Reshaping a nanobody against a cubilin CUB domain

The target was a CUB domain from the cubilin homolog of Drosophila melanogaster. Its site combined beta strands with neighboring loops and included the end of the chain.

Target sequence: CNGMLSAQSGRLRYPPEGTGYEHNAQCAWVIRTNESLVVNVTFNSFDVEDSTECRFDWLQINDGRSAAAQIIGRYCGNHLPHGGNIVSSGNQLYLWFRSDNSTAKEGFDLTWNSM

Starting nanobody: EVQLVESGGGLVQPGGSLTLSCAASGSGYIVIISAWYRQAPGKKRELVAGIRYDGEAVYMDSVKGRFTISRDNAKNSVYLQMNSLRAEDTAVYYCAAVWQSILNPLYRFVYWGQGTLVTVSS

Residues are numbered sequentially along each chain, without an antibody scheme. All structures and outcomes were computed, and none was confirmed by experiment.

The target offered hydrophobic side chains at L37, V38, V87 and M115, with polar S36, N40 and D63 nearby. Among the nanobody's binding loops (CDRs), I33 in CDR1 lay against target L37 and V38, CDR2 gathered around target S36, and R108 in CDR3 formed a salt bridge with target D63. Every substitution below was in the nanobody, and each mutant was built from and compared with the working design, the best one up to that point.

The first mutant combined L106->Y and F109->S in CDR3, and predicted affinity decreased. L106 had rested on target Q70, while F109 had only grazed target N85 and V87. The mutant could not be placed reliably on the target, so its contacts offered no explanation.

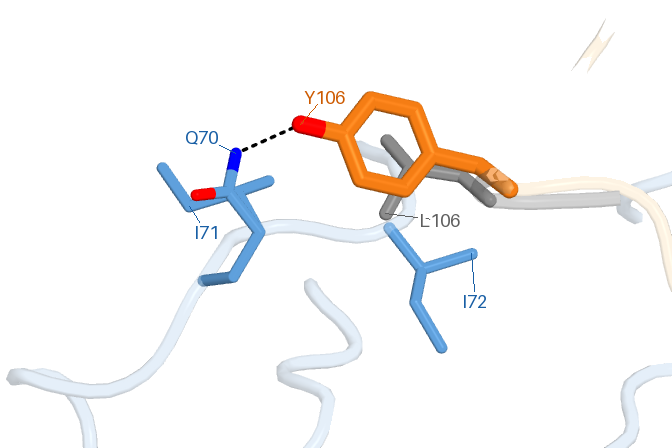
L106->Y near target Q70, I71 and I72, with the old side chain in gray, the new one in orange and target residues in blue. Here and below, any dashes link polar atoms that lie close in one sampled model; the discussion ignores those that don't recur across predictions.

With E56->S in CDR2 and F109->T in CDR3, the modelled interface improved. E56 had hydrogen bonded to target S36, which serine only brushed, and T109 made no lasting contact. The gains came elsewhere: binder R52 bonded to the backbone of target S89, and target H82 received a backbone hydrogen bond from binder L106 and packing from binder Y107. Smaller side chains may have let the loops settle differently. Both substitutions entered the working design.

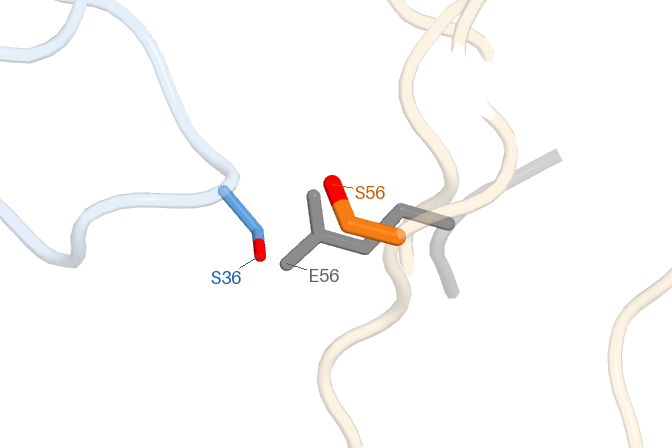
E56->S beside target S36.

The CDR3 pair Q100->Y and V110->Q was expected to give a much weaker binder. Q100 had scarcely reached target S89, whereas V110 had packed against target M115. No dependable complex emerged. A long polar side chain may fit poorly beside that methionine, though the tyrosine could also have been responsible.

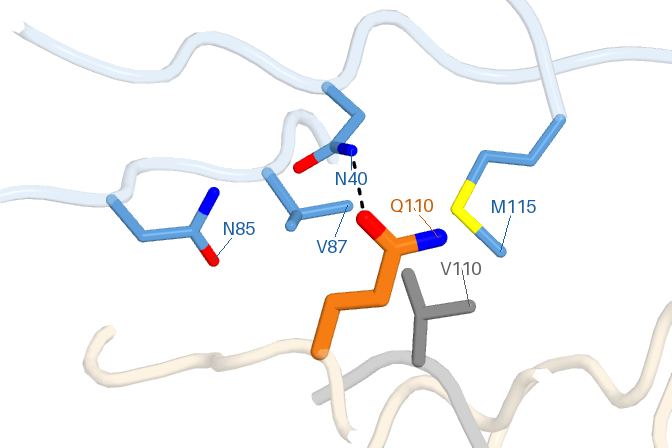
V110->Q among target N40, N85, V87 and M115.

Combining I33->W in CDR1 with R52->M in CDR2 was predicted to be damaging. Tryptophan kept the contact with target L37 but exchanged V38 for M115. Methionine lay on target V38, giving up arginine's packing on target S36 and its bond to the S89 backbone, for which a methionine side chain has no donor.

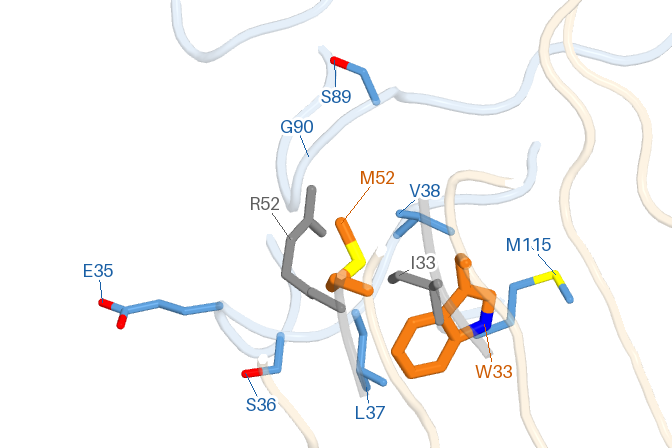
I33->W and R52->M with target S36, L37, V38, S89 and M115.

Predicted affinity fell sharply with I33->H and R108->Y, and the mutant's position on the target became uncertain. I33 had covered target L37 and V38. Besides its salt bridge, R108 had bonded to the backbone of target V87 and lain along V87, S88 and S89. Tyrosine cannot supply that positive charge, a plausible cause of the decline.

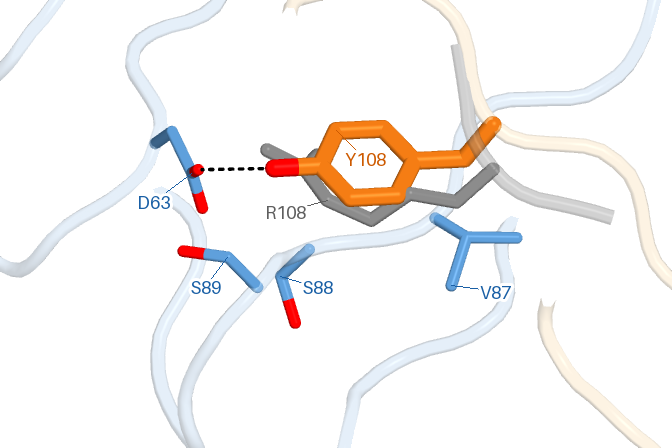
R108->Y facing target D63, V87, S88 and S89.

The next mutant carried V58->S in CDR2 and V110->Y, and the modelled interface deteriorated greatly. V58 had touched target N34, S36 and L37, and V110 had touched target M115. With no trustworthy structure for the mutant, lost hydrophobic packing at 58 and crowding at 110 both remained possible.

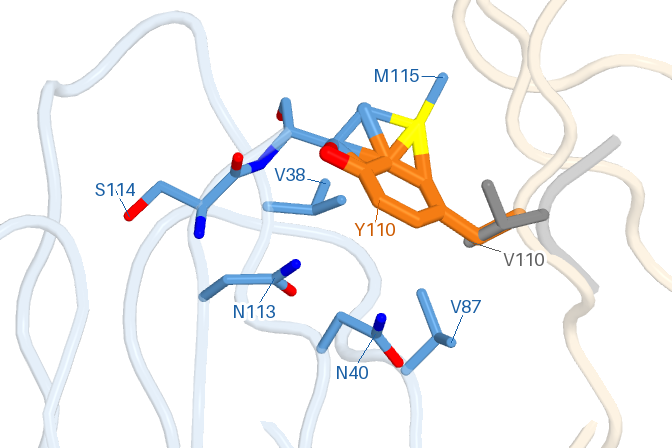
V110->Y near target V38, N40, V87 and M115.

S56->L with Y107->I in CDR3 was predicted to be tolerated, with no clear change. Leucine packed more fully on target S36 than serine had, but isoleucine hardly reached target H82, where the tyrosine had rested, and binder R52 lost its bond to target S89. These shifts may have cancelled out. The working design stayed as it was.

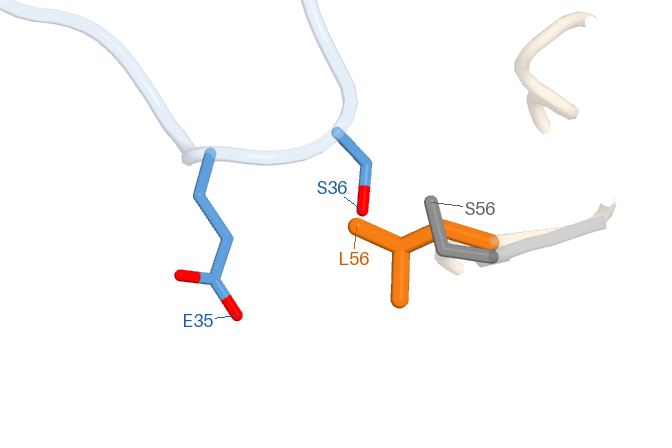
S56->L next to target E35 and S36.

S56->F together with R108->K was predicted to be severely damaging, and no convincing arrangement of the complex was found. Lysine keeps the charge but lacks arginine's flat, branched tip, which may be needed to engage target D63 and the V87 backbone together. A bulky ring where serine had just skimmed target S36 could also have contributed.

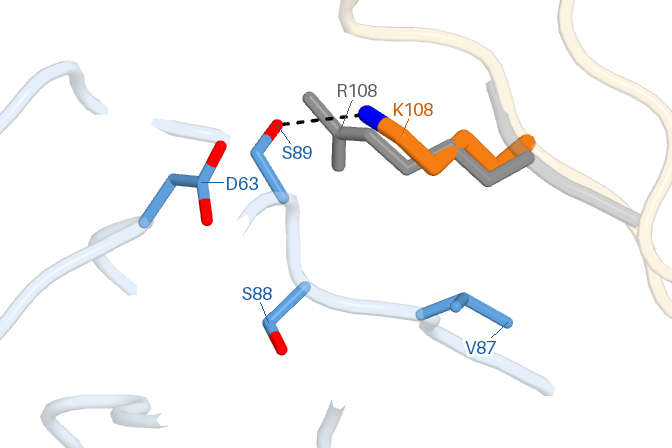
R108->K with target D63, V87, S88 and S89.

I33->T and R108->S yielded what was expected to be a weaker binder. Threonine kept target L37, let go of V38 and bonded to the M115 backbone. Serine retained only the packing on target V87, losing the salt bridge and backbone bond. New contacts, including a bond from binder Y37 to target N113, apparently did not offset the losses.

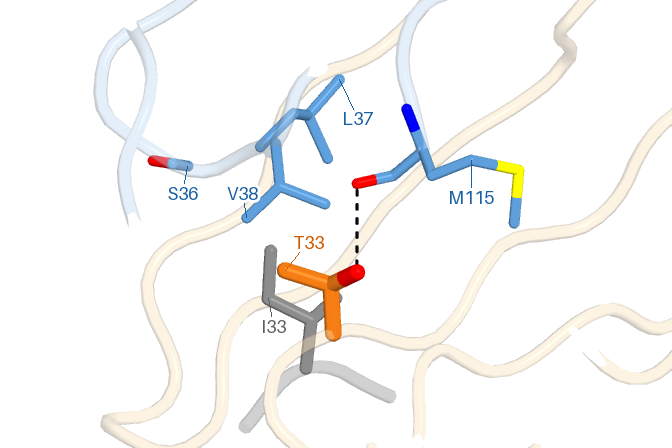
I33->T among target S36, L37, V38 and M115.

With I33->F and Q100->H, the modelled interface deteriorated. Like tryptophan, phenylalanine touched target L37 and M115 in place of L37 and V38, while histidine lost glutamine's faint contact with target S89. The repeated shift suggested that aromatic rings did not fit the space over target V38.

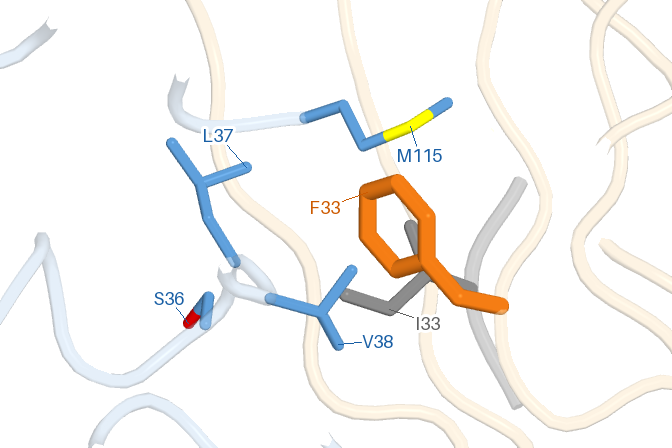
I33->F beside target S36, L37, V38 and M115.

The single substitution V98->I in CDR3 decreased predicted affinity. Valine had rested on target V38, whereas isoleucine met V87 and M115, and binder R52 no longer packed on target S36. Even one extra carbon seemed too much here.

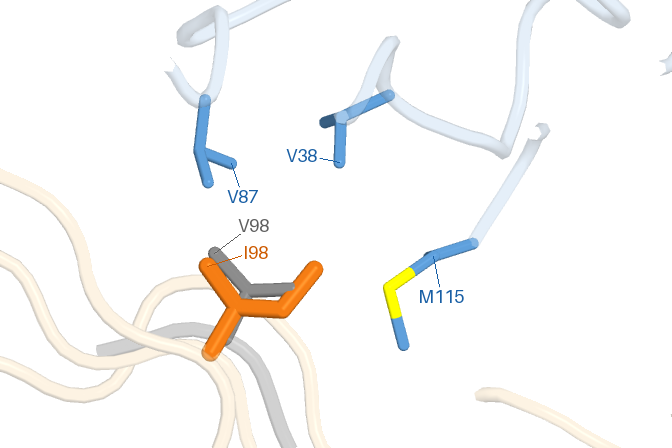
V98->I with target V38, V87 and M115.

The CDR2 mutant with R52->L and S56->D was expected to be a far weaker binder, and it had no reliable placement. Leucine could not reproduce arginine's bond to the backbone of target S89. Aspartate, replacing a serine at the edge of target S36, might also have been repelled by target E35.

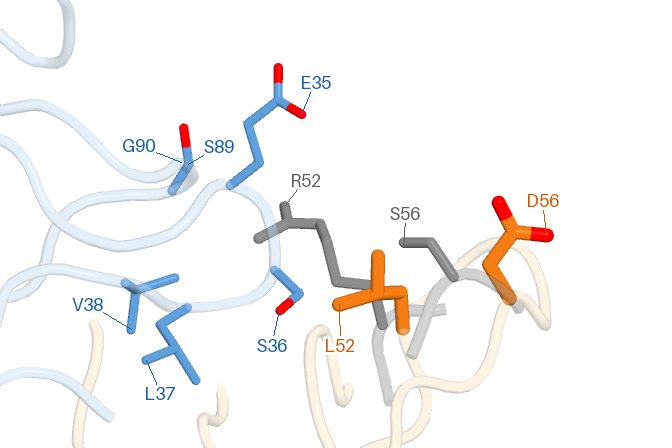
R52->L and S56->D near target E35, S36 and S89.

Predicted affinity increased with I33->N and N104->D. Where isoleucine had offered only packing, asparagine hydrogen bonded to the backbones of target S36 and M115 while still touching V38. Binder A35 and A96 closed in on target M115, and binder R52 switched its backbone partner from target S89 to E35, although binder L47 left target L37 and binder L106 lost its bond to target H82. Position 104 in CDR3 made no stable contact before or after, so N33 was the likelier cause, though it was not tested alone. Both substitutions were carried forward.

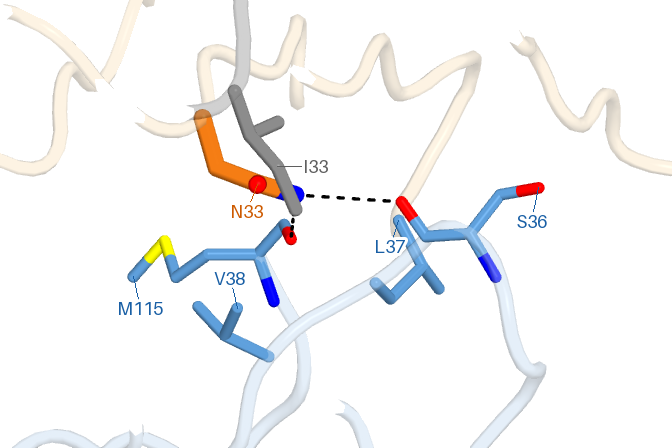
I33->N among target S36, L37, V38 and M115.

G50->Y in CDR2 was predicted to be highly damaging. Glycine had sat just within reach of target L37, and the mutant gave no credible complex. There was probably no room for a large ring.

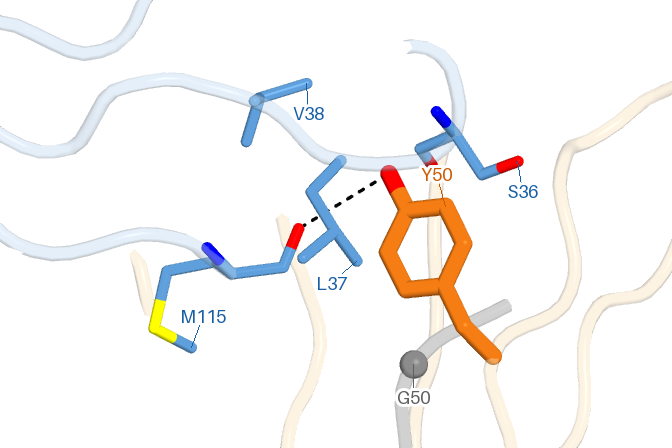
G50->Y near target S36, L37, V38 and M115.

V110->T left predicted affinity essentially unchanged. Valine had packed on target N40, V87 and M115. The similarly shaped threonine kept N40 and M115, added a hydrogen bond to N40, and bonded through its backbone to target N85. The new bonds may only have repaid the cost of taking polar groups out of water. The working design kept valine.

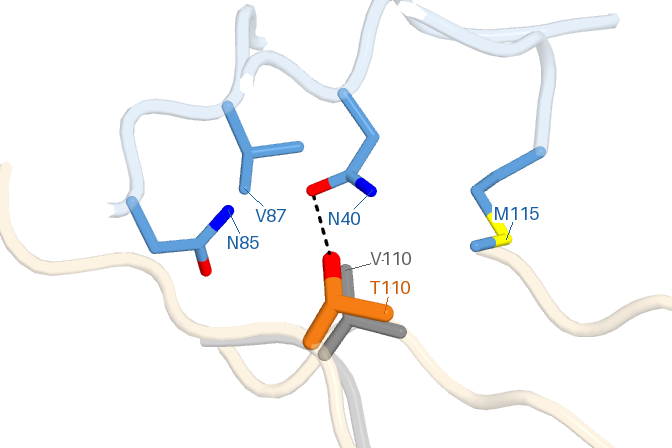
V110->T with target N40, N85, V87 and M115.

With V58->A, the modelled interface improved. Alanine touched target N34 and L37 just as valine had, and binder V110 lost its contact with target V87, so the contacts did not explain the gain. A smaller side chain may have eased the fit. A58 joined the working design.

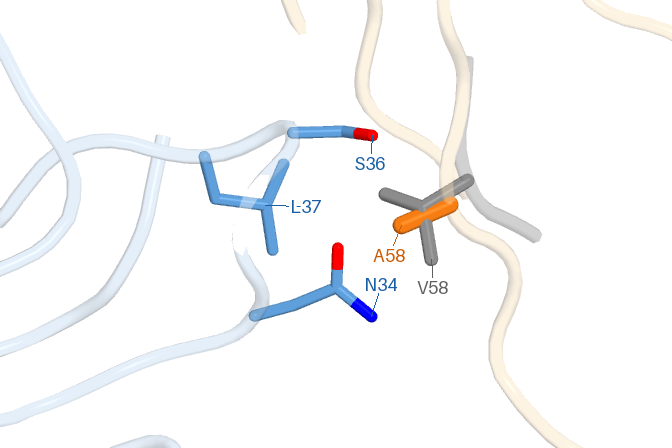
V58->A beside target N34, S36 and L37.

The CDR1 substitutions I32->N and N33->W greatly decreased predicted affinity. Position 32 stayed peripheral, brushing target S89 but no longer S88. Tryptophan spread over target S36, L37, V38 and M115 and kept the M115 backbone bond, but lost the one to S36. Binder A35 and A96 came away from target M115, suggesting that the ring propped the surfaces apart there.

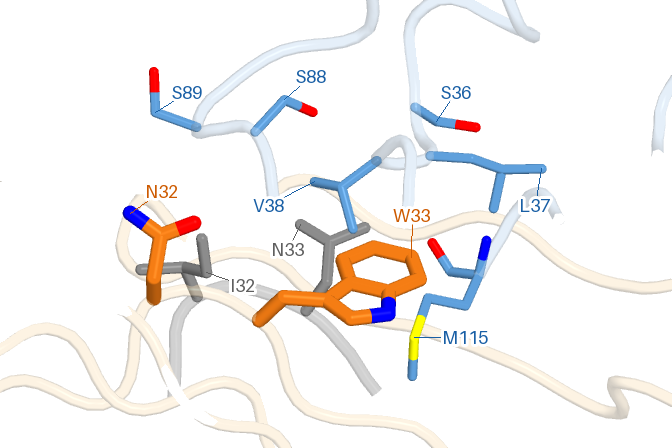
N33->W and I32->N with target S36, L37, V38, S88, S89 and M115.

N33->R with Y53->R in CDR2 was expected to make a much weaker binder. Neither residue at 53 held a steady contact. R33 preserved both backbone bonds but packed on target S36 and L37 instead of V38 and M115. Binder A35 lost target M115, and binder Y37 lost its bond to target S114. The two bonds were evidently insufficient, perhaps because they needed to come from a compact side chain.

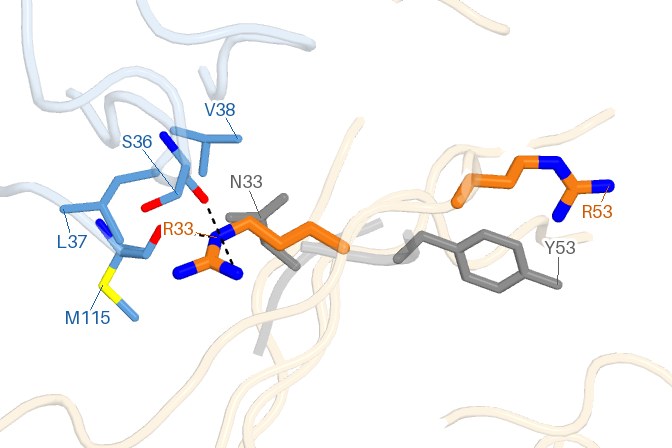
N33->R and Y53->R with target S36, L37, V38 and M115.

The best design overall carried I33->N, E56->S, V58->A, N104->D and F109->T. Its interface was modelled with confidence, and it was expected to be a far stronger binder than the starting nanobody.

Final sequence: EVQLVESGGGLVQPGGSLTLSCAASGSGYIVINSAWYRQAPGKKRELVAGIRYDGSAAYMDSVKGRFTISRDNAKNSVYLQMNSLRAEDTAVYYCAAVWQSILDPLYRTVYWGQGTLVTVSS

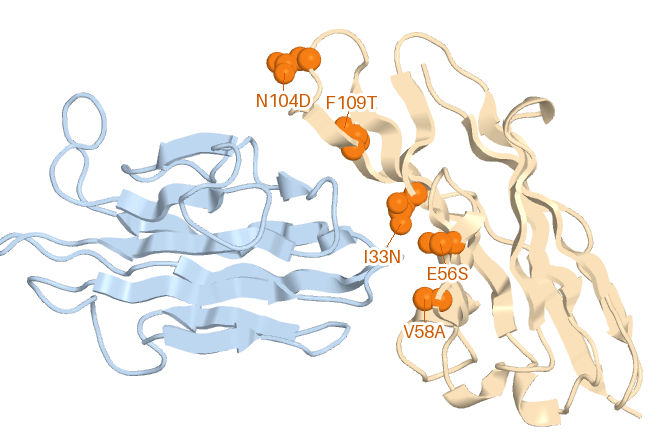
The final complex, with the target in pale blue, the nanobody in pale orange and side chains that differ from the start as orange spheres.

The predictions favored a binder that fitted closely around target M115, using A35, Y37, A96, V98, V110 and W112. At binder position 33, they favored a compact asparagine bridging the backbones of target S36 and M115. At 108 they favored arginine, paired with target D63 and the V87 backbone. Every mutant replacing R108 or R52 fared worse, though each also carried a second substitution.

Elsewhere on the binder, the predictions leaned toward small residues: glycine at 50, alanine at 58, valine at 98, and valine or threonine at 110, while 56 accepted serine or leucine. They argued against aromatic or long side chains at 33 and 110, and against added bulk at 50 and 98, even when a larger residue touched more of the target.